# Nanobody variants against a bacterial GIY-YIG domain-containing protein

A lysine on a β-strand marks the modelled binding site on this bacterial GIY-YIG domain-containing protein. The starting nanobody meets it with two leucines and a glutamate, while its CDR3 loop runs along the same strand.

Target sequence: MYFIYILQSLKDQRTYVGYTDNVERRLIQHNSGYVRSTKHRIPFKLVFTEEFEIPAEAKRRELYWKSGAGRRQLKEYFDK

Starting nanobody: EVQLLESGGGEVQPGGSLRLSCAASGFTFSLILSSWYRQAPGKQREWVSTIYSYGSIYYAESVKGRFTISRDNAKNTLYLQMSSLRAEDTAVYYCAKLYLFRPSPRTSHAEEYWGQGTLVTVKP

Here is the predicted structure of the unmutated complex.
């Protein structure tokens, strides 16, 4: 199984979208400072996950959440 | 429904100490983390500290070494021990708890619950 996940930094309130086969392990990796792109923004909280059987589908959803349309949807979620 | 109630706020001299408590009650879901936030007058709410359900603890740089987060799971209570208090620590302090919901087999989302806040005033 493959997942897209969306995190929010407790430090800067901005989101991060990623993809993994293990959300729990990946969140710990981020929060331990092992991920170069996010190490200065830790800690993160988990906001949302979507599960996929096929990695190509997860990658397409990752691209969606990083797109303008996906960012607008995330803004609506946080504005609730 | 989850309800959170903070207590332990008050006035204190600079350099003093306070211990805040947050009691949780009501229906619970899978807890992800518990946090303290604070909001000074005229400022945006600021993250202070978090303890994850798996035990890891994090602090904002402005409070590191002075504040200690802890919990008592048997009492469903979160604590914030504050020491070496400064005027800039004056704020309403909120506890928050983040729970994981699975509204469908393939999705999950987090939902955050908040207390009403407790005022901490550090005298000039």
């Amino acid at each position: 199984m493959y997942f897209i996940y969306i995190l929010q930094s407790l430090k800067d309130q901005r989101t991060y979208v990623g993809y993994t086969d293990n959300v729990e392990r990946r969140l710990i990796q981020h929060n331990s400072g092992y991920v170069r792109s996010t190490k200065h923004r830790i800690p993160f909280k988990l906001v949302f996950t979507e599960e996929f059987e096929i990695p190509a589908e997860a990658k397409r959803r990752e691209l969606y959440w990083k797109s303008g349309a996906g960012r607008r949807q995330l803004k609506e979620y946080f504005d609730k | 429904e989850v309800q959170l109630l903070e207590s332990g706020g008050g006035e204190v001299q600079p350099g003093g100490s306070l211990r805040l408590s947050c009691a949780a009650s009501g229906f619970t879901f899978s807890l992800i983390l518990s946090s303290w936030y604070r909001q000074a007058p005229g400022k945006q709410r600021e993250w202070v500290s978090t303890i994850y359900s798996y035990g890891s603890i994090y602090y904002a740089e402005s409070v590191k070494g002075r504040f200690t987060i802890s919990r008592d799971n048997a009492k469903n209570t979160l604590y914030l021990q504050m020491s070496s208090l400064r005027a800039e620590d004056t704020a309403v302090y909120y506890c928050a708890k983040l729970y994981l919901f699975r509204p469908s087999p393939r999705t999950s989302h987090a939902e955050e619950y908040w207390g009403q806040g407790t005022l901490v005033t550090v005298k000039p």

All structures and binding effects here are computed predictions, with no experimental measurements behind them. Residues are numbered sequentially along each chain, not by an antibody scheme. Each round makes one edit to the template, the best nanobody so far.

## 1. Y52L

Y52L, in CDR2, is expected to hurt binding. The tyrosine hydrogen-bonds to target N31 and the backbone of target F44, which a leucine side chain cannot do. The variant has no reliable bound model, so its contacts are uncertain.

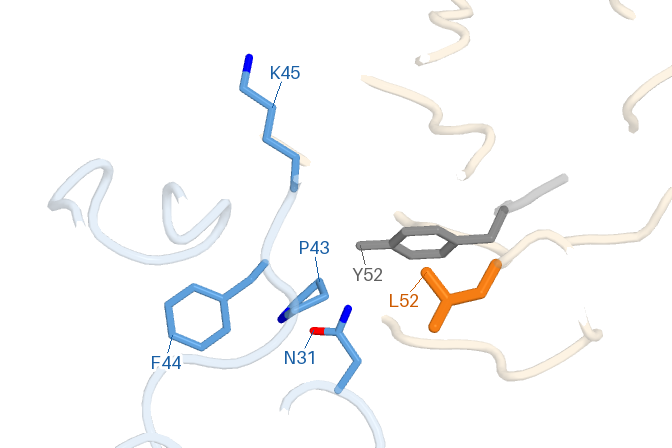
Y52L, with the old side chain in gray, the new one in orange, and target N31, P43, F44 and K45 in blue. Each close-up shows one of several predicted models, with close polar atoms joined by dashes; the text goes by what most predictions agree on, which may be fewer bonds.

## 2. Y58H

The predicted effect of Y58H, also in CDR2, is negative. Tyrosine lies against target N31 and P43 and hydrogen-bonds to the N31 backbone. Histidine may be too short to do both, although this variant cannot be placed with confidence.

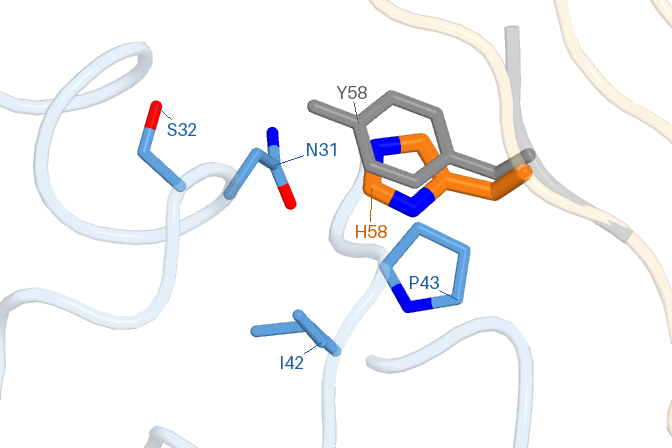
Y58H beside target N31, S32, I42 and P43.

## 3. Y52R

With Y52R, the nanobody is expected to be a much weaker binder. A flexible, charged chain replaces the ring that holds a hydroxyl near target N31 and F44. It may suit this spot poorly, but no dependable arrangement emerges to show why.

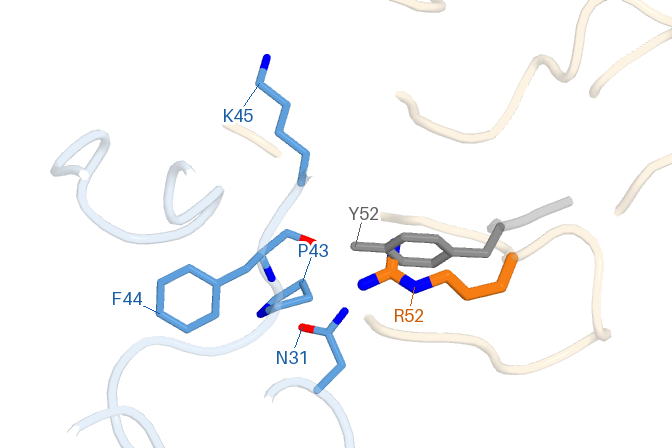
Y52R overlaid on the template's pose, near target N31, P43, F44 and K45.

## 4. T50H

T50H is predicted to be harmful. This CDR2 threonine rests against L10 in a target loop, as does nanobody framework residue W47. The larger histidine may crowd that junction, though its placement is unresolved.

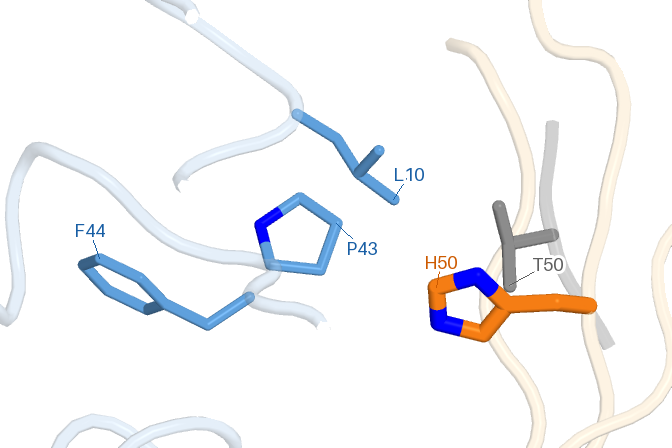
T50H with target L10, P43 and F44.

## 5. E112R

E112R, in CDR3, is expected to hurt considerably. The glutamate forms a salt bridge with target K45, the lysine that marks the site. The variant's geometry is uncertain, but replacing an attractive pair with two positive charges is a likely cause.

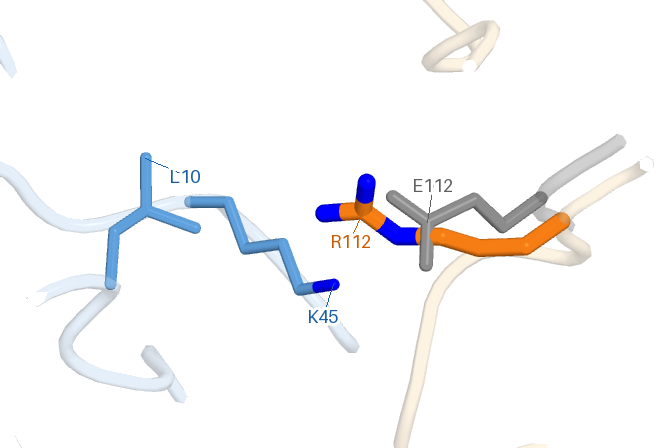
E112R superimposed on the template's pose, with target L10 and K45.

## 6. P105Y

P105Y is predicted to be harmless but brings no gain, so the starting design remains the template. Proline and tyrosine alike only graze target E51, suggesting that this CDR3 side chain adds little to the interface.

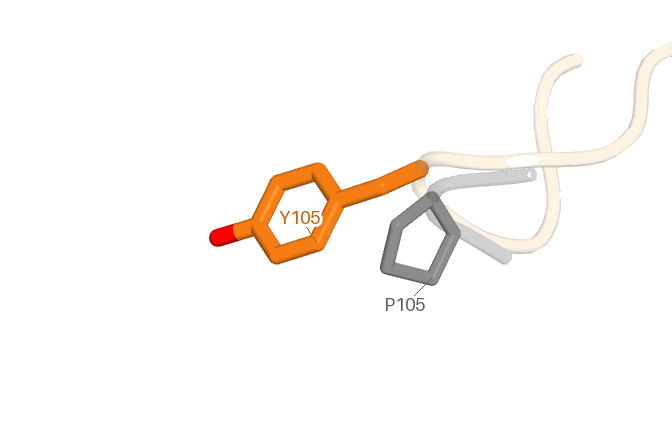
P105Y, with no target residue near enough to be drawn.

## 7. Y52F

Y52F is expected to help greatly, and it enters the template. Removing the hydroxyl gives up the hydrogen bonds to target N31 and F44, and the ring now sits against target P43. A partly buried hydroxyl must repay the cost of leaving water, so a purely nonpolar ring may fit better here.

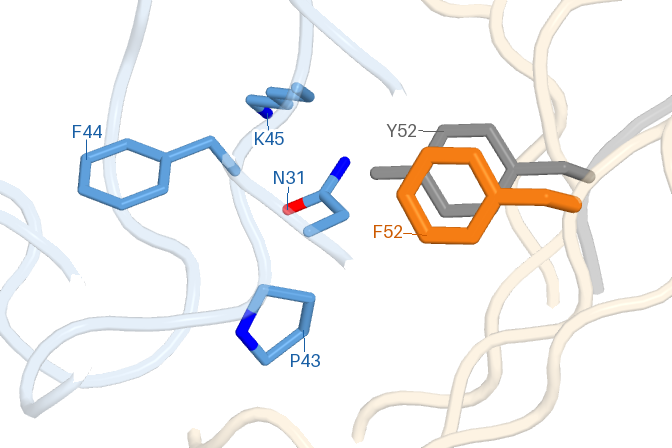
Y52F among target N31, P43, F44 and K45.

## 8. Y54G

For Y54G, the predicted effect is strongly negative. In the updated template, this CDR2 tyrosine leans on I28 and hydrogen-bonds to N31, both in a target helix. Glycine keeps no lasting contact with the target and may also loosen the loop.

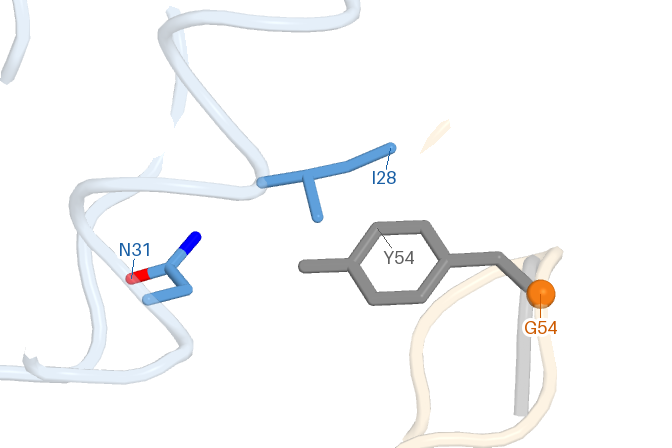
Y54G next to target I28 and N31.

## 9. A110M

The A110M variant is expected to be a far weaker binder. The CDR3 alanine nestles against target V47, pairs with its backbone, and makes another backbone hydrogen bond to target Y77. Methionine contacts target L46 instead.

Elsewhere, nanobody R106 and S108 lose their backbone bonds to target E51 and T49, and nanobody L98 loses contact with target K45. A new contact between nanobody F52 and target N31 does not compensate. The longer side chain probably pries CDR3 away from the target strand.

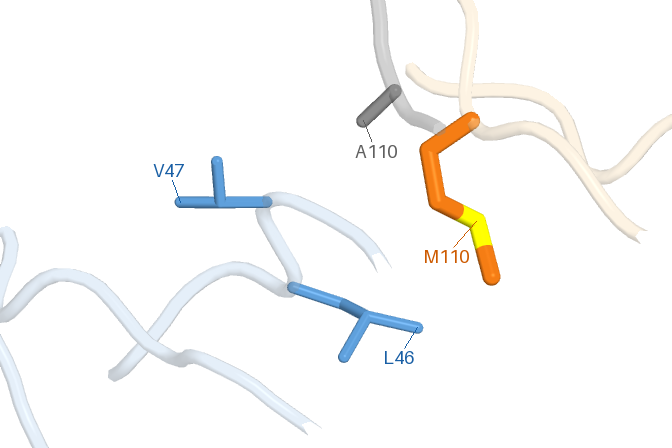
A110M alongside target L46 and V47.

## 10. L100V

L100V, in CDR3, is predicted to be harmful. Leucine only brushes target L46, and the shorter valine makes no consistent target contact. Reach may matter, but so faint a contact does not fully explain the result.

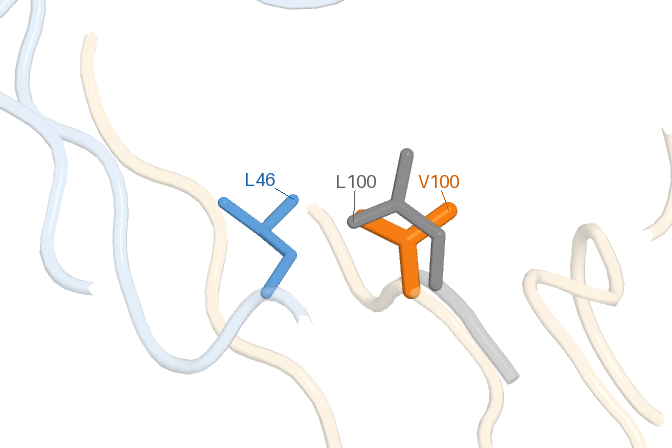
L100V near target L46.

## 11. H109I

The predicted effect of H109I is positive, and the edit is carried forward with Y52F. The CDR3 histidine makes only marginal contact with target V47 and F48, whereas isoleucine fits against target F48 and Y77. A branched hydrocarbon plausibly suits this aromatic patch better, and isoleucine's preference for strands may also contribute.

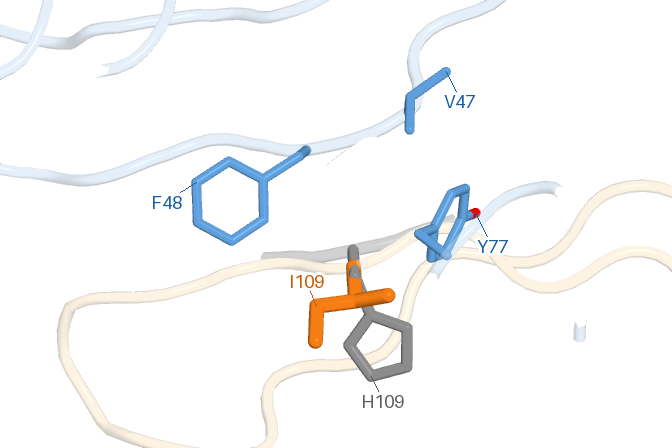
H109I with target V47, F48 and Y77.

## 12. S108Y

S108Y is expected to hurt. Both residues pair with the backbone of target T49, and tyrosine adds packing against it, but nanobody R106 no longer packs against target E53. The bulky ring may gain its contact by disturbing the neighbouring part of CDR3.

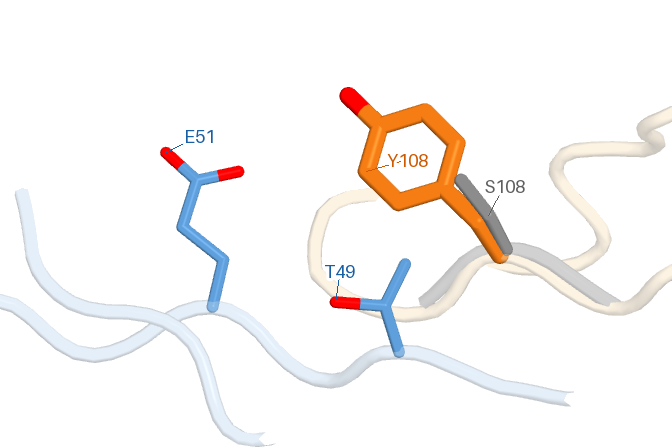
S108Y beside target T49 and E51.

## 13. F52L

F52L is predicted to be very harmful. Leucine touches target N31 in place of the phenylalanine's contact with target P43. Together with the earlier rounds at this position, this suggests that a flat aromatic ring matters, and that nonpolar character alone is insufficient.

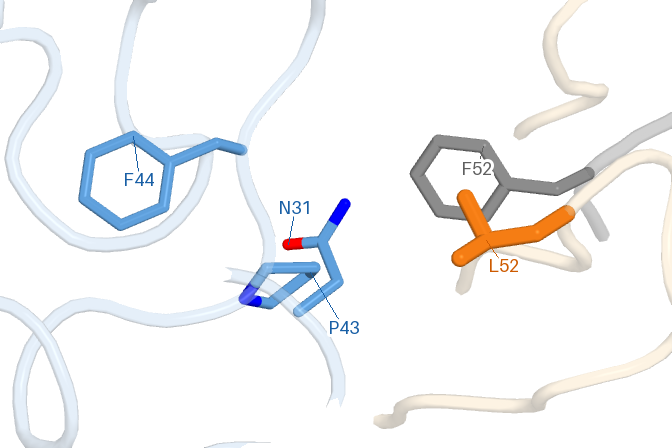
F52L near target N31, P43 and F44.

## 14. L33W

L33W, in CDR1, is expected to give a much weaker binder. Leucine lies against target K45, whose long side chain offers a nonpolar surface below its charge. Tryptophan may be too large for the space, though the modelled complex is too uncertain to confirm this.

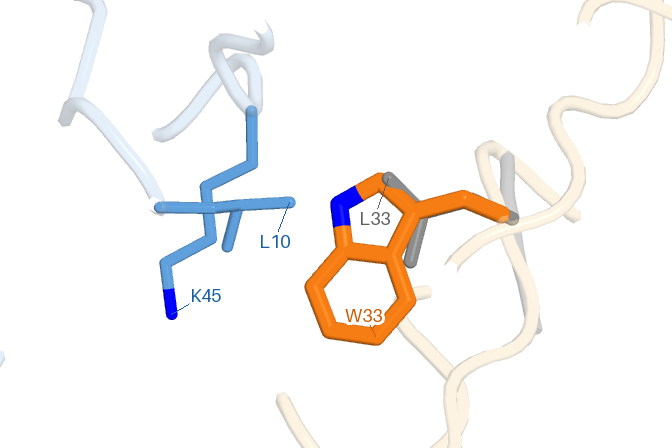
L33W with target L10 and K45.

## 15. T107N

T107N has a negative predicted effect. Both side chains meet target F48 from CDR3, so the contacts do not explain the difference. Threonine's methyl group or its greater strand preference could be responsible.

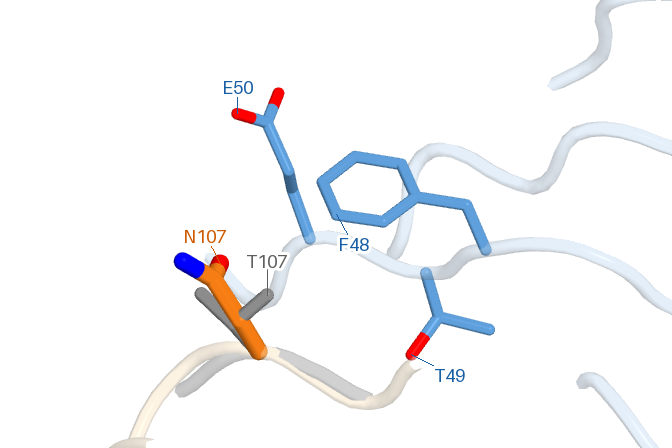
T107N alongside target F48, T49 and E50.

## 16. I32L

I32L is predicted to be helpful and joins the template. The CDR1 isoleucine scarcely reaches target L46, while leucine settles against it. The two are isomers, so the gain probably comes from shape, with the branch moved one carbon farther from the backbone.

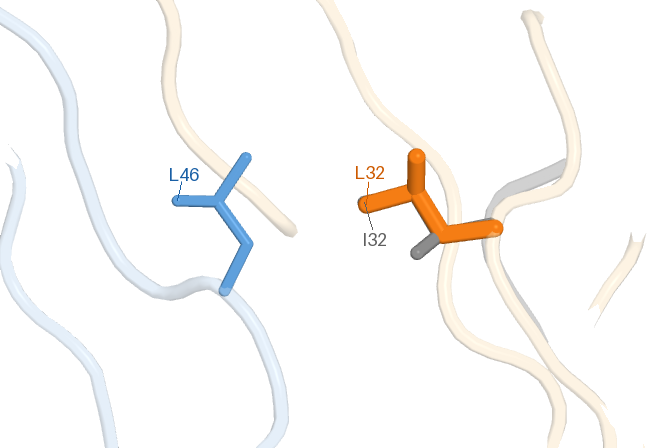
I32L next to target L46.

## The best design

The top-ranked variant combines I32L, Y52F and H109I. Its interface is modelled with confidence, and it is expected to be a much stronger binder than the starting nanobody.

Final sequence: EVQLLESGGGEVQPGGSLRLSCAASGFTFSLLLSSWYRQAPGKQREWVSTIFSYGSIYYAESVKGRFTISRDNAKNTLYLQMSSLRAEDTAVYYCAKLYLFRPSPRTSIAEEYWGQGTLVTVKP

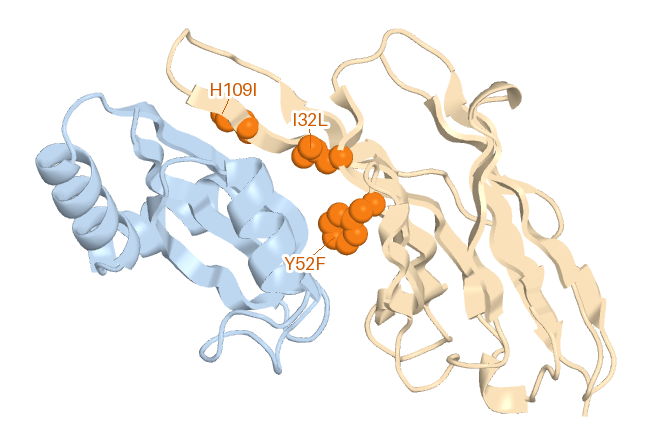
The whole final complex, with the target in pale blue, the nanobody in pale orange, and the I32L, Y52F and H109I side chains as orange spheres.

## What this target wants from a binder

The predictions favor a CDR3 that pairs with the target strand, joining the backbones of nanobody R106, S108 and A110 to target E51, T49 and V47, respectively. Along this loop they prefer small residues at 108 and 110, threonine at 107, and a branched nonpolar side chain at 109 facing target F48 and Y77.

Around target K45, the models favor leucine at nanobody position 33 and an acidic residue at 112, with leucines at 32 and 100 toward target L46. Nanobody L98 also contacts the lysine, and nanobody R106 and E111 form salt bridges with target E53 and K80, though no round tests these three positions.

In CDR2, the preferred set is phenylalanine at 52 against target P43, tyrosines at 54 and 58 around target N31, and a compact threonine at 50 against target L10. The predictions argue against extra bulk at nanobody positions 33, 50, 108 and 110, a positive charge at 112, and loss of the aromatic ring at 52 or 54.